Fitting a Minibinder to a Putative DsbA Family Isomerase

How does a small protein hold on to a surface that is partly oily and partly charged? Our site is built around a β-strand rich in nonpolar side chains, flanked by helices and polar loops. Covering the oily parts releases water, but any polar group buried along the way needs a new partner.

The target is a putative DsbA family dithiol-disulfide isomerase from Abyssicoccus albus, possibly a single domain of it: MDIIYYLDFKCPFCYMGLSQLEEAVESFDEEVNLSFHSFVLADPTSKKLMGDVHKYKESFNVRIKPKKPVKFNTFLAHQTLHAINEADQLNFIKDAYELVFEEQQKLDEKTLKPLWEKYNVTSDEVMTDEMKDKVLTIHQEAVKDEVEQIPVVVIDDQYAVVGAQRKEGYLKAMEQAKAGEA

We begin with this 63-residue minibinder: QYEFVPSSPYSAEVRRRINEALEKNPDLTLGEVADLARRIVAEVEGVDIEDLFYYPFPFRRRR

Folding the sequences together gives this model.
Amino acid sequence: MDIIYYLDFKCPFCYMGLSQLEEAVESFDEEVNLSFHSFVLADPTSKKLMGDVHKYKESFNVRIKPKKPVKFNTFLAHQTLHAINEADQLNFIKDAYELVFEEQQKLDEKTLKPLWEKYNVTSDEVMTDEMKDKVLTIHQEAVKDEVEQIPVVVIDDQYAVVGAQRKEGYLKAMEQAKAGEA
Amino acid sequence: QYEFVPSSPYSAEVRRRINEALEKNPDLTLGEVADLARRIVAEVEGVDIEDLFYYPFPFRRRR
Repeated sequence: MDIIYYLDFKCPFCYMGLSQLEEAVESFDEEVNLSFHSFVLADPTSKKLMGDVHKYKESFNVRIKPKKPVKFNTFLAHQTLHAINEADQLNFIKDAYELVFEEQQKLDEKTLKPLWEKYNVTSDEVMTDEMKDKVLTIHQEAVKDEVEQIPVVVIDDQYAVVGAQRKEGYLKAMEQAKAGEA
Repeated sequence: QYEFVPSSPYSAEVRRRINEALEKNPDLTLGEVADLARRIVAEVEGVDIEDLFYYPFPFRRRR
């Protein structure tokens, strides 16, 4: 089963949904290839978003500290993601979400440098016009696929789940996708 | 371009209304489809749309 998770590093619901999707994947009785697709959000506009985040964060088993919408350019974090080996990408995303939502940090050269060392990439590999263009191309592919809201889970290129879901909801969607392929 | 999946957790009435609206509006983006579905579920179920934020809106691509 192939799952694509569309995300941005300043999206709190992407952090919430990822926690639950991981538990669903661990519980699923087939092998799941989980991959990540960059989406670059515009700056968030509503304080109401953070009210909903704080209302529901515990039911998604995550800790989120910012009281205001998080605002920064996430390109460098996406460039880092695509420079890291695929097998390490999930752990990088989790470390990055911890920096943003638990430690209340922006993801810039200073805050990302320890993660570059951890995941064996260099600034020369990450901070290039080629990596910026790669991230822009990946983002434009999501726009062409009509992804406008995140998180989005796409299962076997046939089913889309829009919005953050709990583990049980992701498991149900995965079972439906499996049955639809038969 | 999209259909709301028949085996979704929502009632037959919700599924019927969402799919009817998608047929009338075939050119909606996935985000617009999700917003439409959220509004219909809130109306039919009599719940606050904000309480639907974490619920799934499952769609299948039409041929």

All the structures and outcomes here come from computation, and none from measurement. Each variant is built on and compared with the template, meaning the best design so far. Mutations are always in the binder.

We start with Arg61→Leu, at a strand position that grazes the target's Asp157 and Gln158. The variant ranks lower, and the complex has no reliable model. Leucine is probably a poor match for such polar, acidic surroundings.

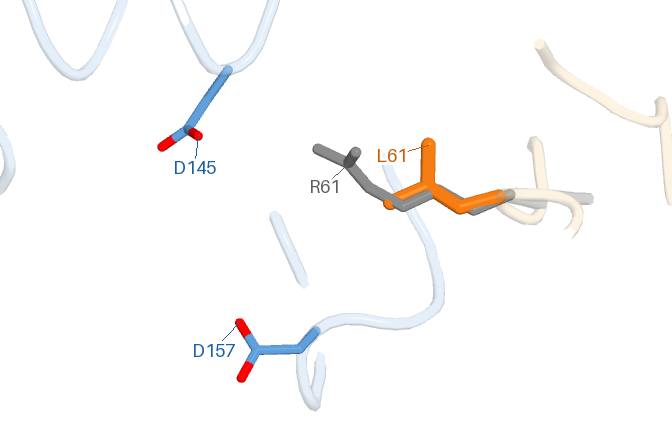
Arg61→Leu near the target's Asp145 and Asp157, with the old side chain in gray, the new one in orange and target residues in blue. The close-ups each come from a single predicted structure, whose polar contacts are dashed; some don't hold up in repeat predictions, and the text doesn't count them.

Along the same strand comes Pro58→Ile, where the proline only brushes the target's Ala160. This is predicted to be harmless, but no better. Isoleucine packs against the target's Val161 and Ala173, and the binder's Gly31 gains a backbone hydrogen bond to target Glu146. These contacts leave the lack of gain unexplained.

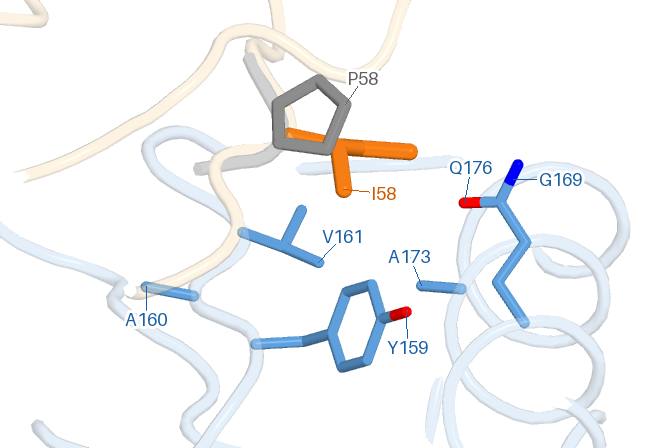
Pro58→Ile with the target's Tyr159, Ala160, Val161 and Ala173.

Tyr55→Thr alters a loop residue in light contact with the target's Val162. It is predicted to be harmful, and no dependable binding geometry emerges. So faint an original contact offers little explanation.

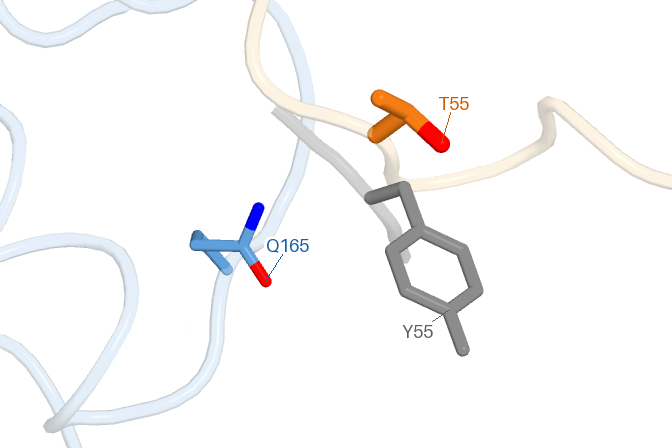
Tyr55→Thr beside the target's Gln165.

Next is Tyr54→Pro/Pro58→Ile. The tyrosine rests on the target's Tyr56, and Pro58 skims target Ala160. The ranking stays about level. Pro54 touches the target's Tyr56 and Phe60, while Ile58 packs as it did before, so the aromatic ring at 54 seems dispensable.

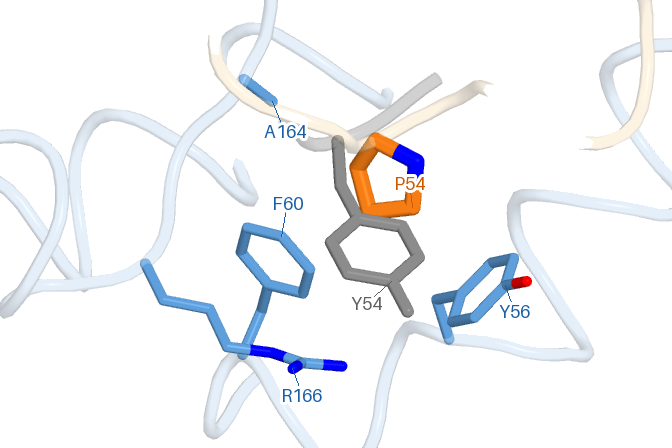
Tyr54→Pro with the target's Tyr56, Phe60, Ala164 and Arg166.

In Phe57→Thr, we replace a ring lying lightly along the target's Ala160, Val161 and Val162. This variant ranks lower and cannot be placed with confidence. Phenylalanine may support the binder's own strand more than its light contacts suggest.

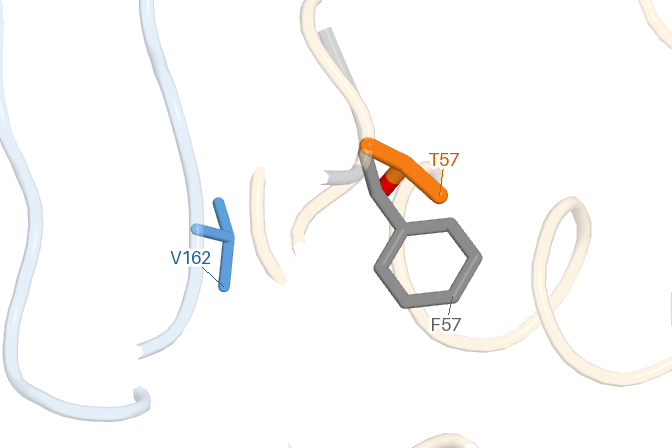
Phe57→Thr beside the target's Val162.

Now consider Pro56→Ser/Pro58→Ile/Arg61→Asn. Pro56 leans on the target's Gln165, while the other two residues just reach the target strand. The combination is predicted to be helpful, and all three mutations enter the template. Ser56 packs against target Gly163 and Gln165 and hydrogen-bonds to the latter. Ile58 meets target Val161 and Ala173, Asn61 pairs backbones with target Gln158, and the binder's Tyr2 and Leu30 gain hydrogen bonds to target Glu146. Removing prolines restores backbone NH groups and may ease strand pairing, though no single mutation can claim the gain.

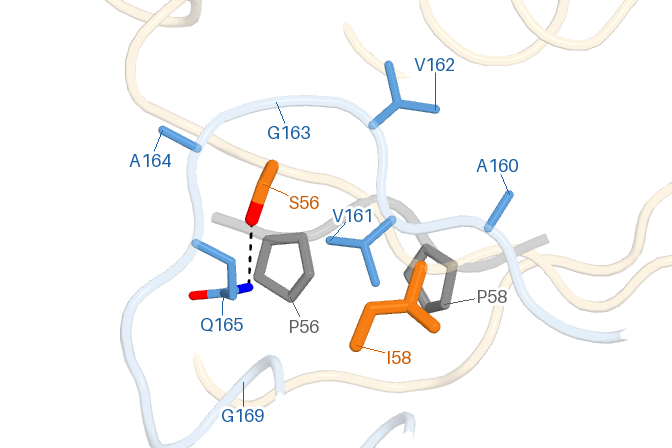
Pro56→Ser/Pro58→Ile along the target's Ala160 to Gln165.

Phe59→Tyr adds a hydroxyl to a residue that packs on the target's Val162 and pairs backbones with target Ala160. It ranks lower, with the binder's placement uncertain. A polar tip may be costly against this nonpolar patch.

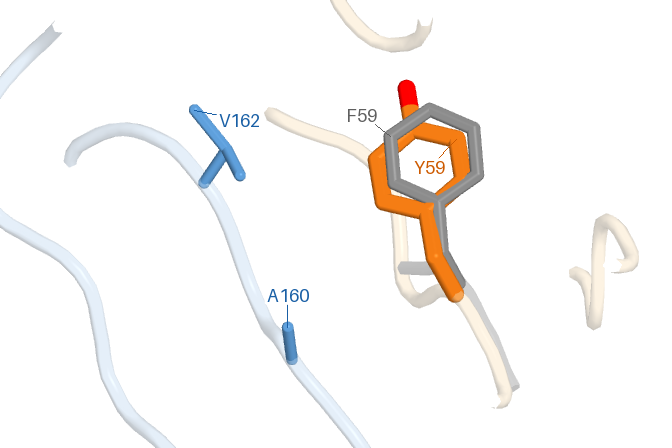
Phe59→Tyr with the target's Ala160 and Val162.

Glu50→Leu/Phe59→Tyr combines that same mutation with one at a loop glutamate touching the target's Lys48. The pair is predicted to be very harmful and gives no reliable complex. Since tyrosine alone costs less, removing an acid beside a lysine may add to the damage.

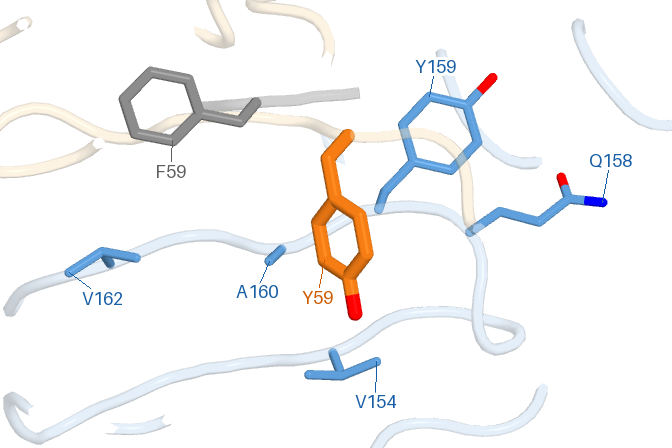
Phe59→Tyr with the target's Val154, Ala160 and Val162.

Leu30→Met/Asp51→Ile/Ser56→Ala involves three separate contacts. Leu30 packs on the target's Glu146, Ala160 and Val162, Asp51 forms a salt bridge with target Lys48 while near the like-charged Asp52, and Ser56 hydrogen-bonds to target Gln165. The variant ranks far lower, without a trustworthy model. Losing the charge, the hydroxyl or leucine's branched shape could each be responsible.

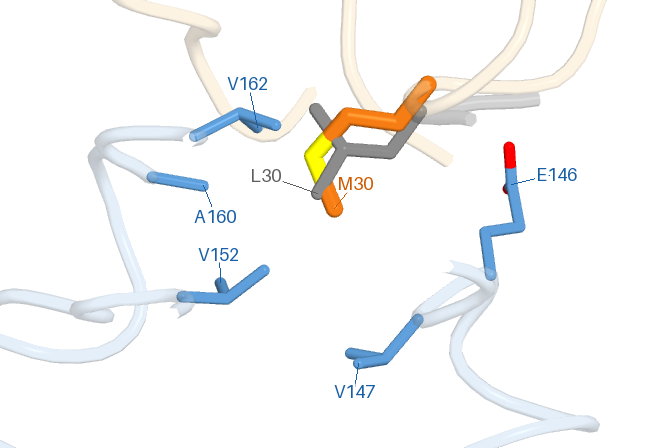
Leu30→Met with the target's Glu146, Val152, Ala160 and Val162.

With Ser8→Pro/Tyr54→Pro we turn to two loops. Ser8 has no lasting target contact, and Tyr54 lies against the target's Tyr56 and Phe60. This variant ranks higher, so both prolines are carried forward. Pro8 grazes target Lys172, Pro54 grazes target Asp52, and the binder's Ser56 gains a hydrogen bond to the backbone of target Ala164. The prolines may stiffen their loops in a useful shape, but we cannot divide the credit.

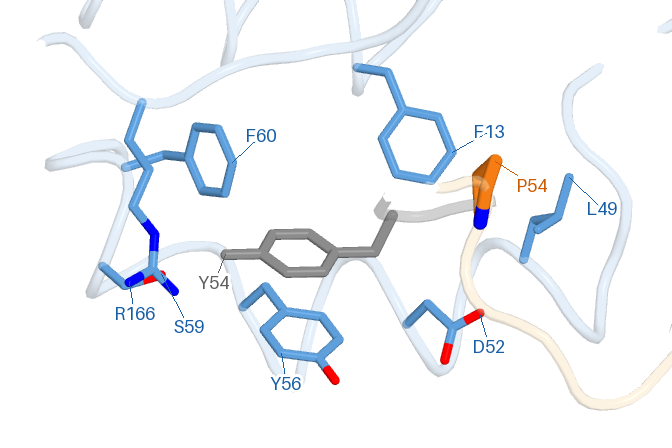
Tyr54→Pro with the target's Phe13, Asp52, Tyr56 and Phe60.

Next door, Phe53→Pro replaces a ring that sits against the target's Phe13 and Tyr56. It is predicted to be harmless, and the template stays. Proline keeps the contact with target Tyr56, while the binder's Arg38 loses a hydrogen bond to target Gln149 and its Asp51 loses the salt bridge. Neither link appears essential.

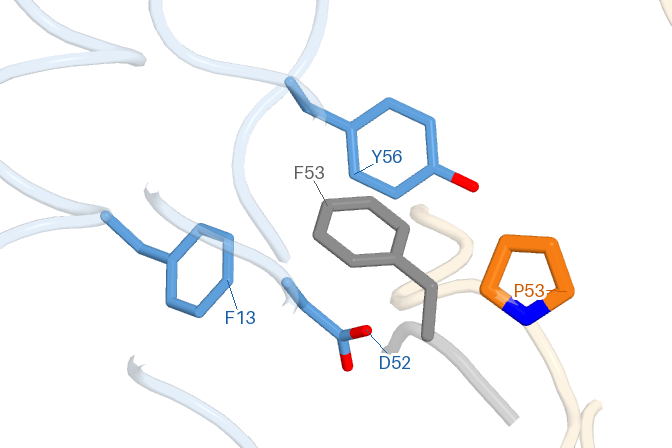
Phe53→Pro with the target's Phe13, Asp52 and Tyr56.

Phe59→Thr returns us to the residue that covers the target's Val162 and pairs with target Ala160. The ranking falls far lower, and no convincing complex forms in the model. Threonine suits strands, but it is small and polar. Taken with tyrosine, this suggests the position needs a bulky, wholly nonpolar side chain.

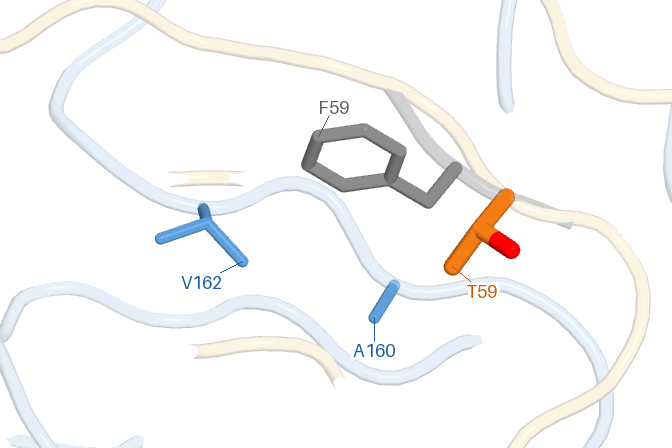
Phe59→Thr beside the target's Ala160 and Val162.

Then comes Thr29→Tyr/Ser56→Glu. Thr29 touches the target's Glu146 and hydrogen-bonds to its Glu148, while Ser56 bonds to target Ala164 and Gln165. Together the mutations are predicted to be very harmful, leaving the binding mode unresolved. Both put a larger group where a small hydroxyl residue fits, and either might crowd the interface.

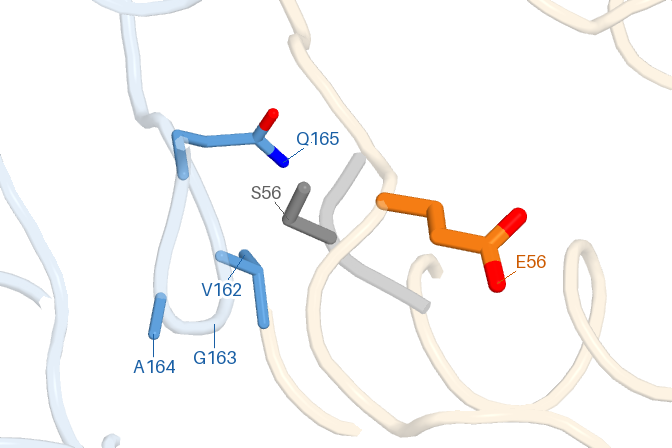
Ser56→Glu with the target's Val162, Gly163, Ala164 and Gln165.

We now revisit Tyr55→Thr on the current template, where the tyrosine still only brushes the target's Val162. It ranks far higher and joins the template. Threonine itself merely grazes target Val162 and Gly163, but the binder's Ser56 gains hydrogen bonds to both their backbones, and its Pro54 packs on target Asp52. The polar links from the binder's Arg38 and Asp51 disappear. Perhaps, with positions 54 and 56 now changed, the smaller residue lets the loop settle closer. The same mutation ranks lower on the starting design, so context matters.

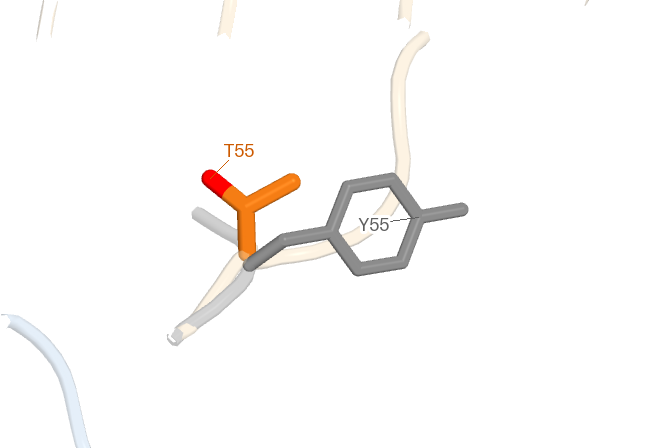
Tyr55→Thr, with no target residue close enough to be drawn.

In Pro6→Ala/Val41→Ile, the proline's backbone hydrogen-bonds to the target's Lys172, while the valine, in a helix, makes no steady target contact. The variant ranks much lower. Ala6 barely reaches the lysine, Ile41 stays off the target, and the binder's Ser56 loses its bonds to target Val162 and Gly163. The binder may have shifted slightly.

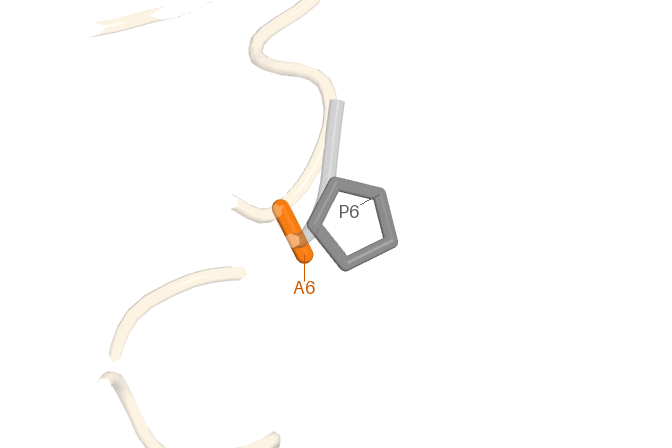
Pro6→Ala, with no target residue near enough to be shown.

Pro6→Ala alone isolates the residue bonded to the target's Lys172. It too is predicted to be very harmful. That backbone bond survives and the binder's Glu50 gains contact with target Lys48, yet Ser56 loses the same two bonds. Proline's rigidity may help position the binder well beyond its own loop.

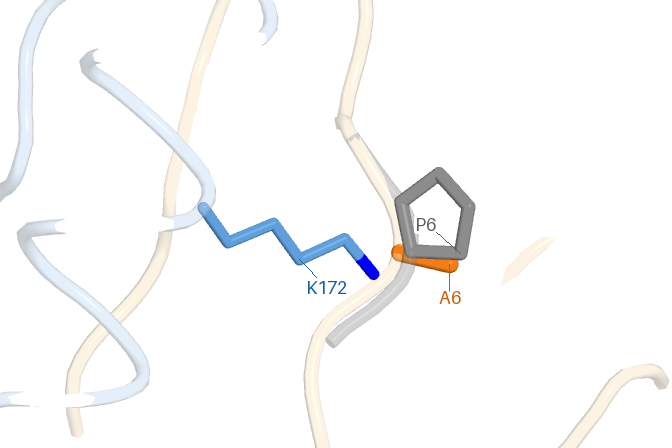
Pro6→Ala beside the target's Lys172.

Phe53→Pro comes up again, with the ring now only skimming the target's Tyr56. The ranking is essentially unchanged, and we keep phenylalanine. Proline packs against that tyrosine, so either nonpolar residue seems to serve.

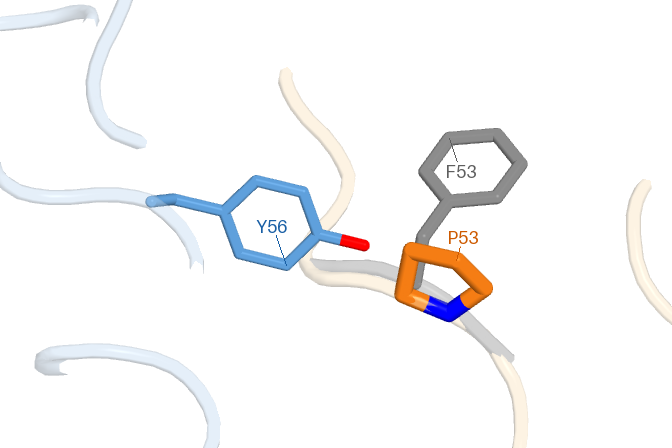
Phe53→Pro next to the target's Tyr56.

Thr29→Ile changes the residue that packs on the target's Glu146 and hydrogen-bonds to its Glu148. The variant ranks far lower. Isoleucine keeps the packing but loses the hydrogen bond, which suggests that this acidic loop needs the hydroxyl.

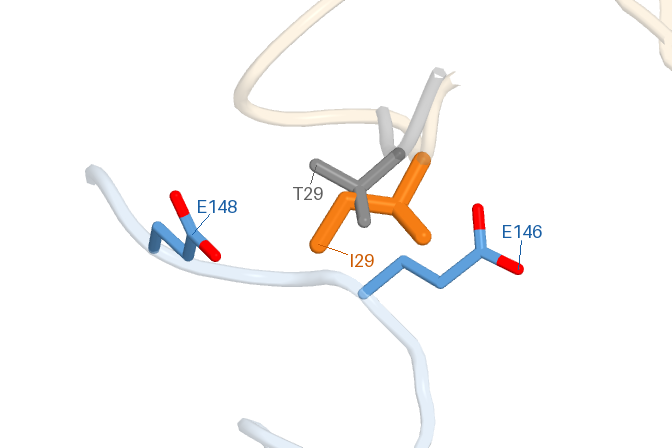
Thr29→Ile with the target's Glu146 and Glu148.

The best design overall carries Ser8→Pro/Tyr54→Pro/Tyr55→Thr/Pro56→Ser/Pro58→Ile/Arg61→Asn. It ranks far higher than the start, and its interface is predicted with confidence.

Its sequence is: QYEFVPSPPYSAEVRRRINEALEKNPDLTLGEVADLARRIVAEVEGVDIEDLFPTSFIFRNRR

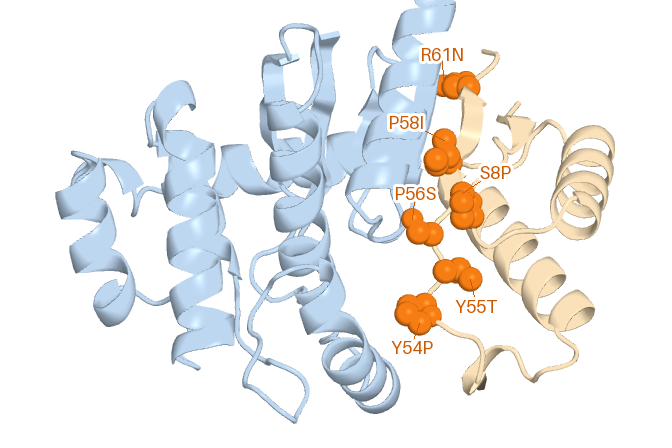
The final complex, with the target in pale blue, the binder in pale orange and side chains that differ from the start as orange spheres.

So what does this target want? The predictions favor a strand whose residues 57, 59 and 61 pair backbones with the target's Val162, Ala160 and Gln158. They favor phenylalanine at 57 and 59, with the binder's Leu30 and Ala34 helping to cover target Val162. Ile58 fits against target Val161 and Ala173, though it brings no gain alone.

At the edges, they favor small hydroxyl side chains: the binder's Ser56 against the target's Val162 to Gln165, and its Thr29 against target Glu148. They also favor keeping Pro6, and threonine at 55 once the surrounding loop is remodelled, while position 53 accepts phenylalanine or proline. The choices they discourage are smaller or polar residues at 57 and 59, leucine at 61, alanine at 6, and giving up the hydroxyl at 29 or, less certainly, at 56.